A tyrosine on one strand of the target, a Streptosporangium protein of the polyketide cyclase / dehydrase and lipid transport family, lies against four side chains from the binder's first helix. Near it, leucines and a valine form a hydrophobic patch, and a target helix presents a row of arginines. The binder is a helical minibinder of 69 residues.

Target sequence: MPKVTLHHTFHVRNTPGALQAHLSQPQSYVGLSPLVVAVRDVSTVDGETRYVSVERLRLLGLVRYESLVKVTLRSTPETVEGEATAPGGVRLGYRFTLRERDGGTEVEDRLVVQSWNRTLLGRAARRAREAQLARAGVLAARLG

Starting binder: SLQDFKLHILRSAGVRNLDDLRAWAAKVDGKAREVRDNAGSMSDDEYATGPDDLTIAYMAIATYLRLQQ

The two are predicted to dock like this:
């Protein structure tokens, strides 16, 4: 399956524990990824949290539509990982790795986007990169 | 499914019949011309987004037409 892997590293003036706790809550992703406007149907079973992320998107400025993304999320003390399935068969995997550095936390933000459809892959990867860069600033504002 | 995604785009655009589709397709064609005519003045990001969005829009139009046969 064709894939795009994206990396971003940034620093937040707060503890790894505080960031891990924040990123482990599905509701925290509202506004963190700029397209995410709501979170629904949250459940946790055997340490695995599942939810639906509601994204609001535009096409050519001619139509606005909602995308319902099914997410599975898992955490360790040093990581928050998730896998997401979006409409059209686009898959996204994310991992935040949190390390104490210089009185704060160094955050490694890794995204993997996959699709058999090259147009959807390219579009999803561009949107994922924009969100990846934007959420660094949002996390710094919320927690730093 | 991919088909469900494309039909969702059209419903969100207000396309309920063939006349609606023709009107929306004309708007998509207008956007295609804008992307082409302004390619030299667009940022690399704007230019990359336009073609993918156009491809999705035309795929949705084609799917609607196929289902009308």

All structures and outcomes here are predictions, with no measured affinities behind them. Each step makes substitutions in the template, the best binder so far, and is compared with it.

## Step 1: Asp44Glu, Asp53Glu

Should the binder carry Asp44Glu and Asp53Glu, both in helix 3, its predicted affinity will rise. Like the aspartate, Glu53 rests on target Leu59 and Leu60, hydrogen-bonds to the Leu60 backbone and pairs with Arg123. One methylene longer, it also reaches target Arg127, while binder Ile9 and Val28 gain contact with the two leucines. Position 44 has no steady contact either way, so Glu53 is the likelier cause. Both substitutions enter the template.

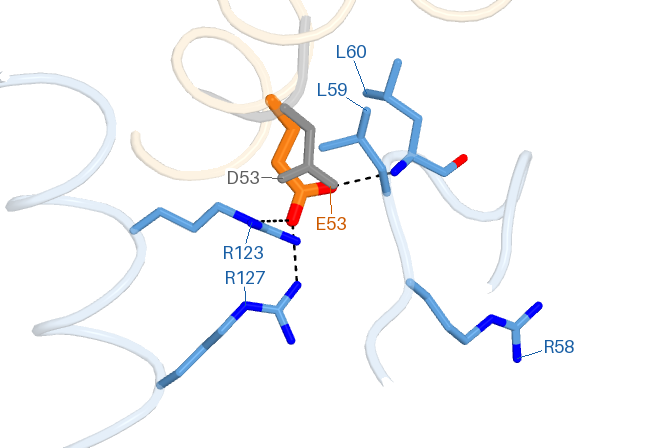
Asp53Glu, with the old side chain gray, the new one orange, and target residues including Leu60, Arg123 and Arg127 blue. These views use one predicted model apiece and draw its polar contacts as dashes; the discussion ignores those that don't recur across predictions.

## Step 2: Ile9Val, Thr49Ile

What is modeled here is Ile9Val with Thr49Ile, and the pair appears to impair binding severely. In helix 1, the shorter Val9 keeps target Tyr65 but loses Leu59. In helix 3, Ile49 lies against target Arg126 without the hydrogen bond threonine makes. Either loss could matter, and new contacts from binder Leu2 and Asp52 evidently do not compensate. The template stands.

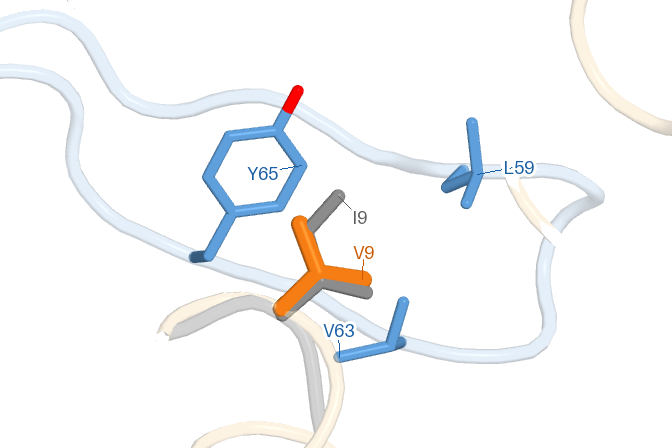
Ile9Val beside target Leu59, Val63 and Tyr65.

## Step 3: Trp24Phe, Gly50Ala

Evaluated with Trp24Phe and Gly50Ala, the binder is predicted to bind more strongly than the template. Trp24 in helix 2 only grazes target Leu59, Leu62 and Val63, whereas the smaller phenylalanine settles against Val63. Ala50, like the glycine, hardly meets target Leu60, but alanine may steady helix 3. Packing and helix stability could both contribute, and both substitutions are carried forward.

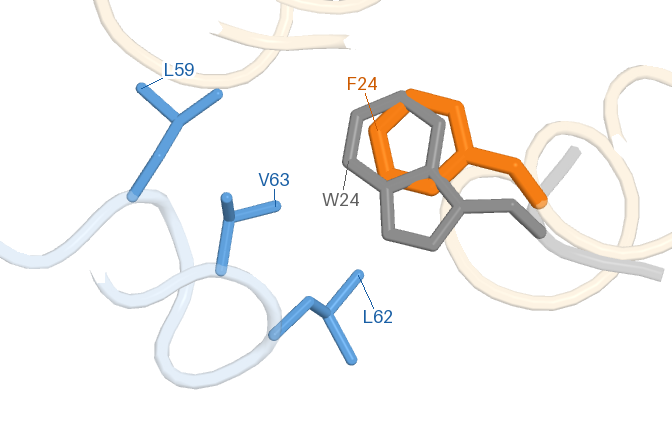
Trp24Phe near target Leu59, Leu62 and Val63.

## Step 4: Asp45Leu, Glu53Gln

Were the binder to take on Asp45Leu and Glu53Gln, the expected result would be a large loss of binding. Leu45 removes a negative charge near target Glu130, which looks harmless. Gln53 retains the leucine contacts and backbone hydrogen bond, but its neutral amide cannot form the salt bridge to target Arg123. This suggests that the charge at position 53 matters. Neither substitution is kept.

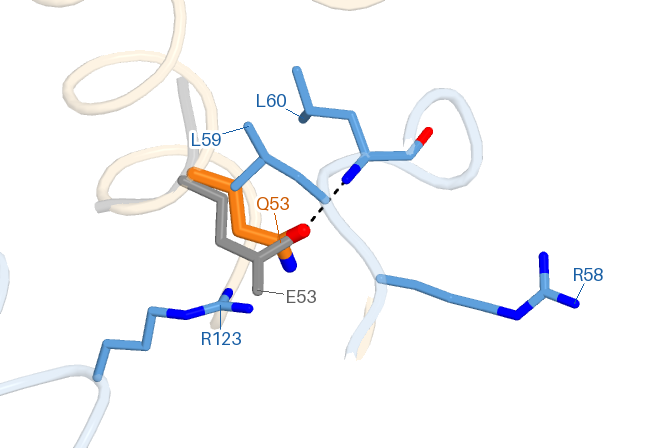
Glu53Gln with target Leu59, Leu60 and Arg123.

## Step 5: Gln3Glu, Thr49Asp

Should Gln3Glu and Thr49Asp be made, predicted recognition of the target will continue essentially unaltered. Position 3 has no lasting contact in either form. Thr49 only brushes target Arg123 and Arg126, while Asp49 forms salt bridges with Arg126 and Arg127. It also approaches target Glu130, and that repulsion may cancel the gain. The template is unchanged.

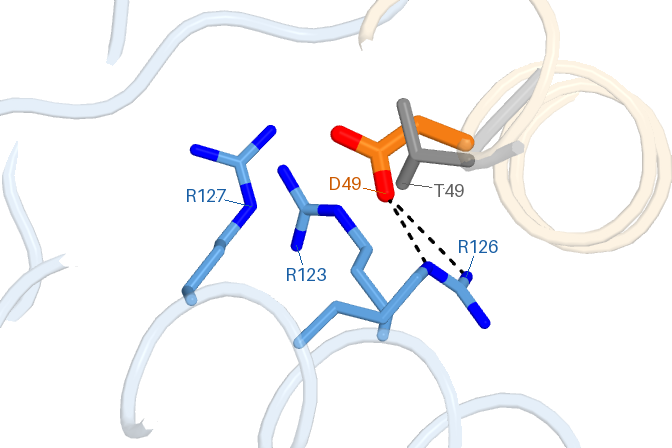
Thr49Asp facing target Arg123, Arg126 and Arg127.

## Step 6: Lys6Met, Thr49Asp

Should the binder carry Lys6Met with Thr49Asp, its computed affinity will hold roughly steady. Asp49 again gains two salt bridges at the price of nearing target Glu130. Neither lysine nor methionine at position 6 engages the target, although binder His8 and Ile9 lose their packing against target Tyr65. Gains and losses may balance, and the pair is set aside.

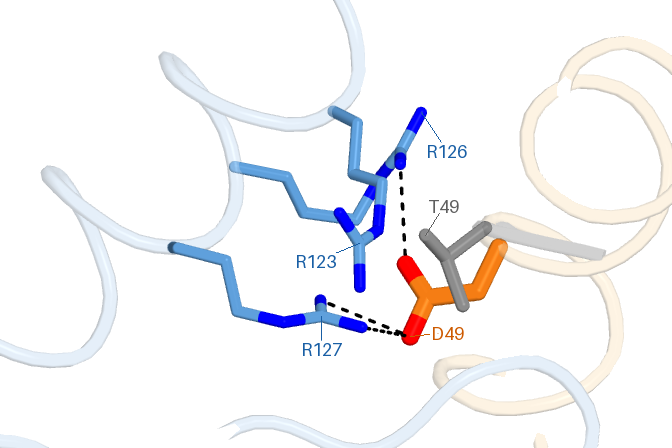
Thr49Asp alongside target Arg123, Arg126 and Arg127.

## Step 7: Ser1Thr, Lys27Met

The model in this case carries Ser1Thr and Lys27Met, which appear to impair binding. The first residue skims target Gly88 as either serine or threonine. Lys27 in helix 2 leans on target Leu62, as lysine's long aliphatic stem allows, but methionine scarcely reaches it. That loosening may contribute to the decline. The template stays.

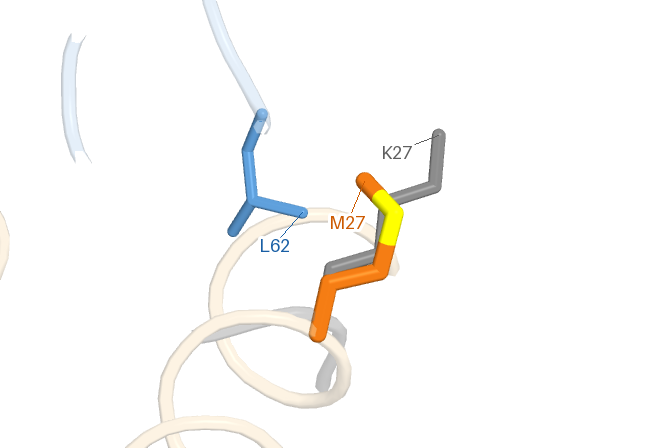
Lys27Met next to target Leu62.

## Step 8: Phe24Leu, Ile56Glu

Evaluated with Phe24Leu and Ile56Glu, the binder is predicted to bind far more weakly than the template. Ile56 in helix 3 nests among target Leu59, Thr119, Leu120 and Arg123. Glutamate trades all that packing for a salt bridge to Arg123, probably a poor exchange in such nonpolar surroundings. Leu24 also largely lets go of target Val63, and helix 1 loses some packing. Both are dropped.

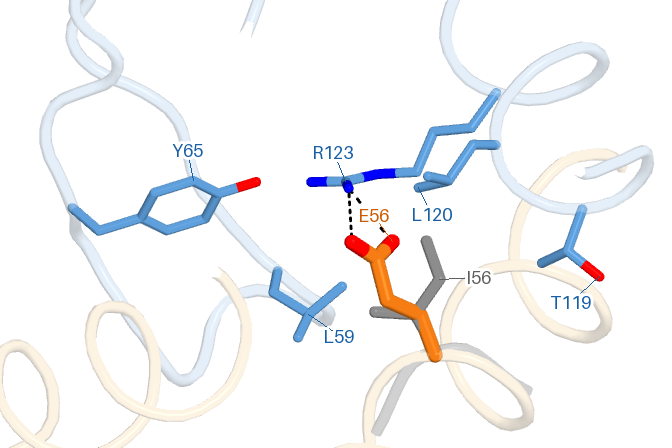
Ile56Glu among target Leu59, Thr119, Leu120 and Arg123.

## Step 9: Ser1Asp, Thr55Ala

Were the binder to take on Ser1Asp and Thr55Ala, modeled binding would show no real change. Asp1 remains at the fringe by target Gly88. In helix 3, Ala55 gives up most of threonine's contact with target Thr119, but binder Met59 now meets that residue and may make up the difference. The template is retained.

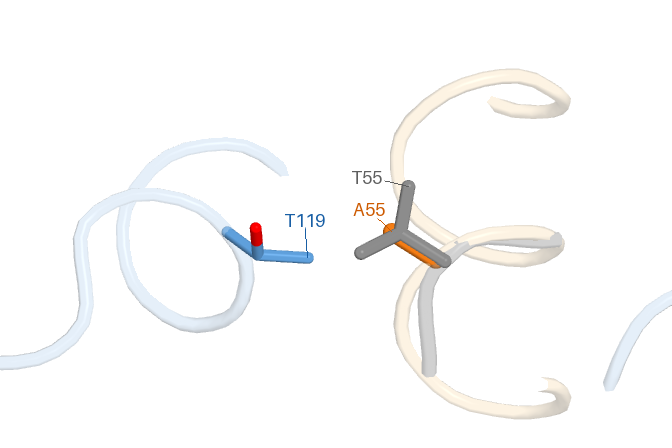
Thr55Ala opposite target Thr119.

## Step 10: Ser1Asp, Thr49Glu

Should Ser1Asp and Thr49Glu be made, recognition of the target is expected to stay about the same. Asp1 again only skims target Gly88. Glu49 replaces threonine's glancing contacts with a salt bridge to target Arg126 but sits near Glu130, so attraction and repulsion may again offset each other. Neither is adopted.

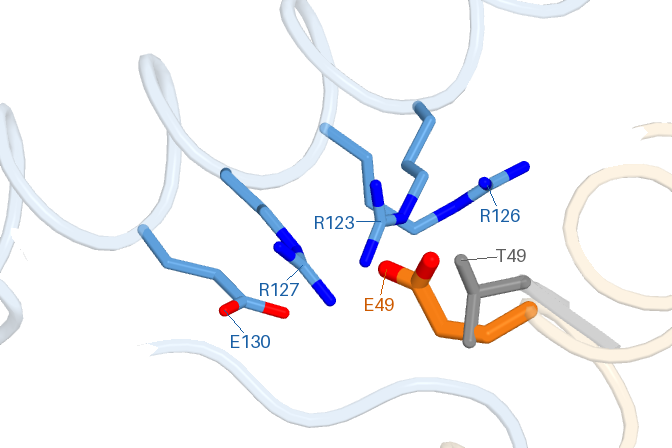
Thr49Glu with target Arg123, Arg126, Arg127 and Glu130.

## Step 11: Glu53Ile, Leu54Tyr

Should the binder carry Glu53Ile and Leu54Tyr, its predicted affinity will fall sharply. The variant cannot be placed reliably, so only the old contacts offer clues. Isoleucine can reproduce neither Glu53's salt bridge to target Arg123 nor its hydrogen bond to the Leu60 backbone. Tyrosine may also be too bulky where binder Leu54 meets target Leu60. The template stands.

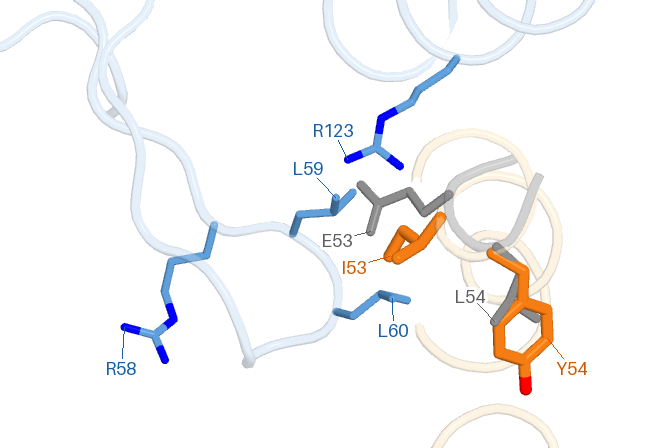
Glu53Ile and Leu54Tyr near target Leu59, Leu60 and Arg123.

## Step 12: Ser12Tyr, Ala13Leu

What is modeled here is Ser12Tyr with Ala13Leu, and it appears to weaken binding greatly. In the template, these small helix 1 residues fit against target Tyr65 and Val63, respectively. Larger side chains plausibly hold the helix away from the strand, though there is no dependable complex to confirm it. The pair is discarded.

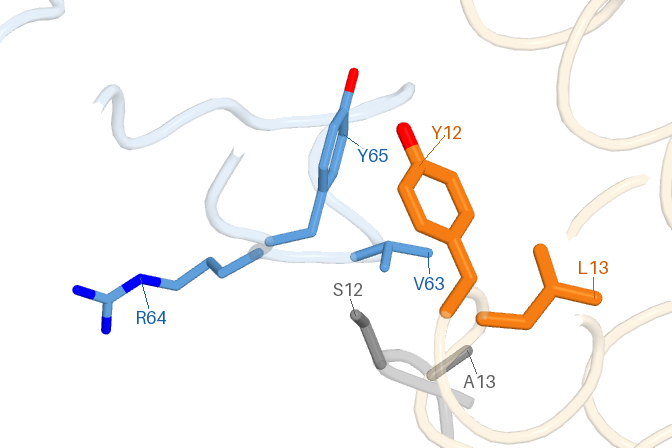
Ser12Tyr and Ala13Leu laid onto the template's pose, with target Val63, Arg64 and Tyr65.

## Step 13: Lys31Asn, Ala57Lys

Evaluated with Lys31Asn and Ala57Lys, this binder is computed to bind much more weakly than the template, and its placement is uncertain. Lys31 in helix 2 spans target Leu60 and Leu62, which the shorter, polar asparagine may fail to do. Ala57 in helix 3 lightly touches target Leu59 and Leu60, so lysine there could crowd them with a charge. Neither is kept.

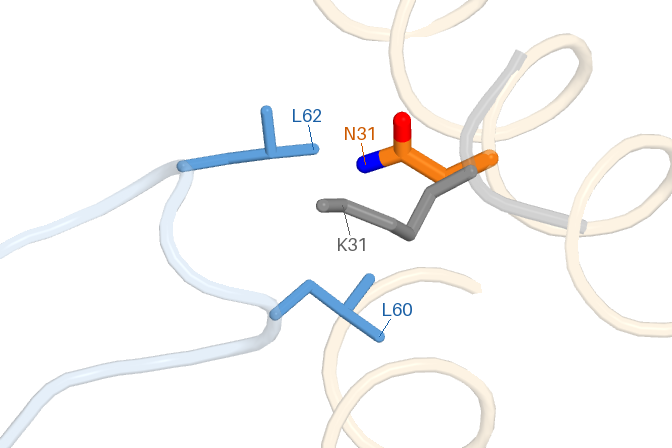
Lys31Asn overlaid on the template's pose beside target Leu60 and Leu62.

## Step 14: Phe5Val, Glu53Lys

Were the binder to take on Phe5Val and Glu53Lys, the result would be a steep predicted loss of binding, with no trustworthy bound arrangement. Phe5 in helix 1 sits among target Tyr65, Pro87, Gly88 and Leu120, a pocket valine probably underfills. Lys53 would put a positive charge where glutamate pairs with target Arg123. Either could be decisive, and the template remains.

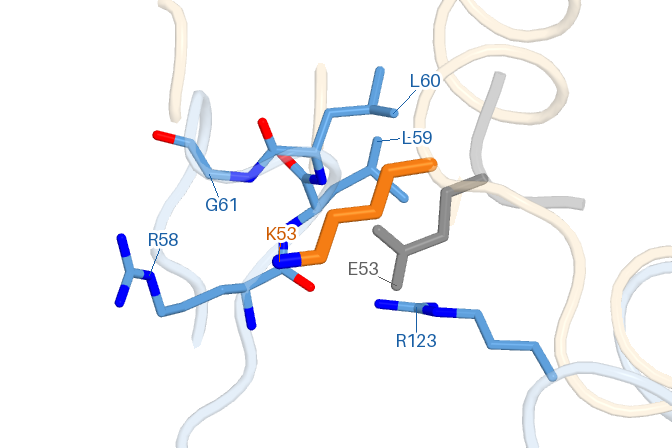
Glu53Lys laid onto the template's pose near target Leu59, Leu60 and Arg123.

## Step 15: Ser12Gln, Asp52Tyr

Should Ser12Gln and Asp52Tyr be made, modeled recognition will deteriorate badly. Asp52 in helix 3 touches target Thr119 and pairs with Arg126, and tyrosine replaces its charge with bulk. Glutamine enlarges the small residue facing target Tyr65. No convincing complex emerges, so crowding and a lost salt bridge are only inferences. Both substitutions are left behind.

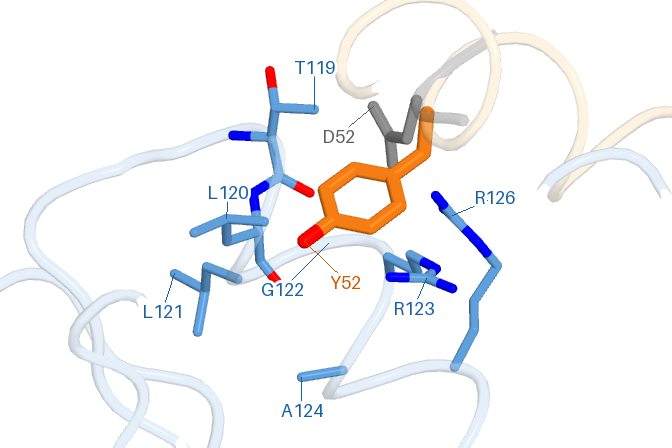
Asp52Tyr superposed on the template's pose, with target Thr119, Arg123 and Arg126.

## Step 16: Phe5Tyr, Asp52Lys

Should the binder carry Phe5Tyr and Asp52Lys, its expected affinity will fall. Tyr5 preserves the pocket contacts and adds hydrogen bonds to target Tyr65 and Arg123. Lys52 lies along target Thr119, Gly122 and Arg123 but turns the attraction to Arg126 into repulsion, although binder Asp45 now pairs with that arginine. The charge reversal seems the likelier cost, but tyrosine's own effect is unresolved. The template holds.

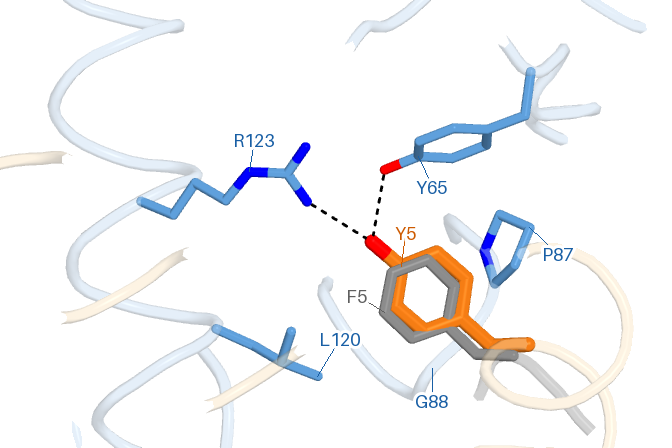
Phe5Tyr amid target Tyr65, Pro87, Gly88, Leu120 and Arg123.

## Step 17: Phe5Trp, Lys27Met

Modeled in this case are Phe5Trp and Lys27Met, and they appear to impair binding heavily. Trp5 keeps target Pro87, Gly88 and Leu120 but loses Tyr65, and binder Glu53 no longer packs against target Arg123. Met27 maintains contact with target Leu62 this time. The drop exceeds that of step 7, which shares Lys27Met, suggesting that the larger ring fits poorly. Neither is retained.

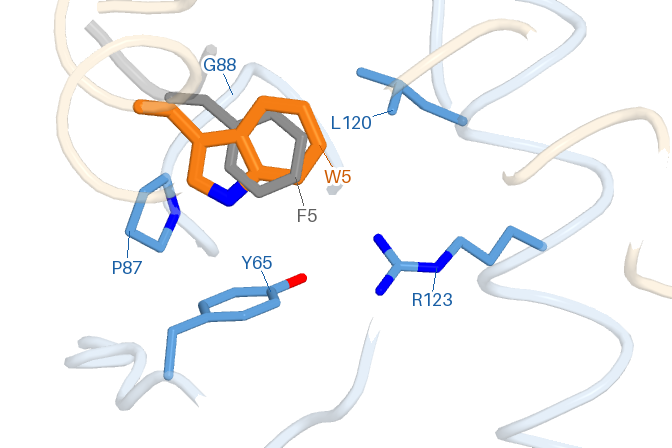
Phe5Trp with target Tyr65, Pro87, Gly88 and Leu120.

## Step 18: Phe5Ser, Ser12Met

Evaluated with Phe5Ser and Ser12Met, the binder is predicted to bind far more weakly than the template and has no well-defined position on the target. Serine would leave the phenylalanine's pocket mostly empty, while methionine may crowd target Tyr65. The two effects cannot be separated, and the template is unchanged.

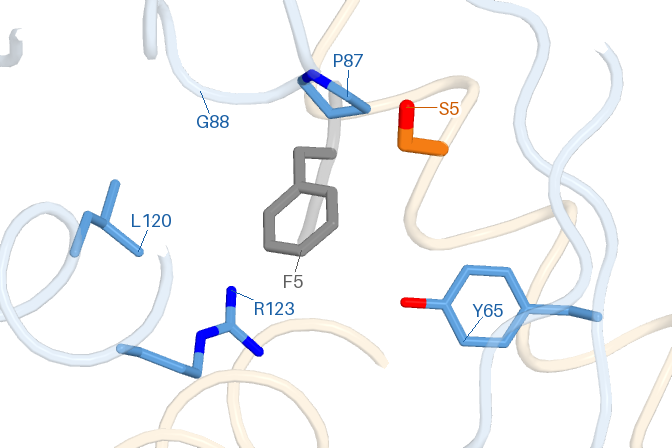
Phe5Ser laid onto the template's pose among target Tyr65, Pro87, Gly88 and Leu120.

## Step 19: Thr49Asp, Pro51Val

Were the binder to take on Thr49Asp and Pro51Val, the result would be an improvement in predicted binding. Asp49 now lies against target Arg126 and bridges to both Arg126 and Arg127, and neither it nor binder Asp45 sits close to target Glu130. Position 51 has no steady contact before or after. Since Thr49Asp brings no net gain in steps 5 and 6, removing the proline may let helix 3 present the aspartate better, though Pro51Val is never tested alone. Both join the template.

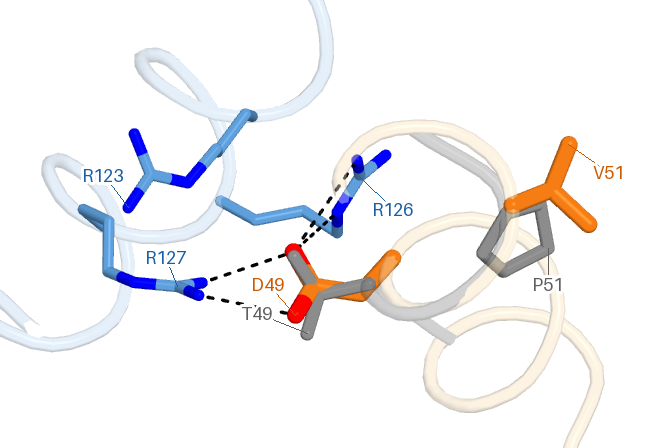
Thr49Asp and Pro51Val with target Arg123, Arg126 and Arg127.

## The resulting design

The step 19 binder is the best overall, with predicted binding far better than the start. It carries Trp24Phe, Asp44Glu, Thr49Asp, Gly50Ala, Pro51Val and Asp53Glu.

Final sequence: SLQDFKLHILRSAGVRNLDDLRAFAAKVDGKAREVRDNAGSMSEDEYADAVDELTIAYMAIATYLRLQQ

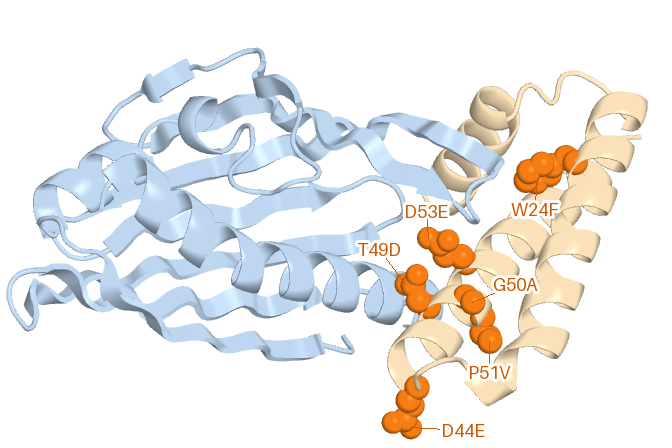
The final complex, with the target pale blue, the binder pale orange and side chains that differ from the start as orange spheres.

## What the predictions favor

Because substitutions come in pairs, preferences at single positions are inferred. Opposite target Arg123, Arg126 and Arg127, the predictions favor an acidic face on binder helix 3: glutamate at 53, aspartate at 52, and aspartate at 49 when valine replaces the proline at 51. Neutralizing or reversing the charge at 52 or 53 accompanies losses, and an added acid that ends up near target Glu130 yields no net benefit.

Across the hydrophobic surface, they favor closely fitted side chains. Binder Phe5 fills the pocket beside target Tyr65, supported by binder His8 and Ile9, with small residues at 12 and 13. Binder Phe24 meets target Val63, while binder Lys27, Val28, Lys31, Leu54 and Ile56 cover the target's leucines. Binder positions 1, 3, 6 and 55 appear more tolerant. The changes to avoid are a much smaller or larger residue at 5, bulk at 12 and 13, shortened side chains at 9 or 31, and charge at 56 or 57.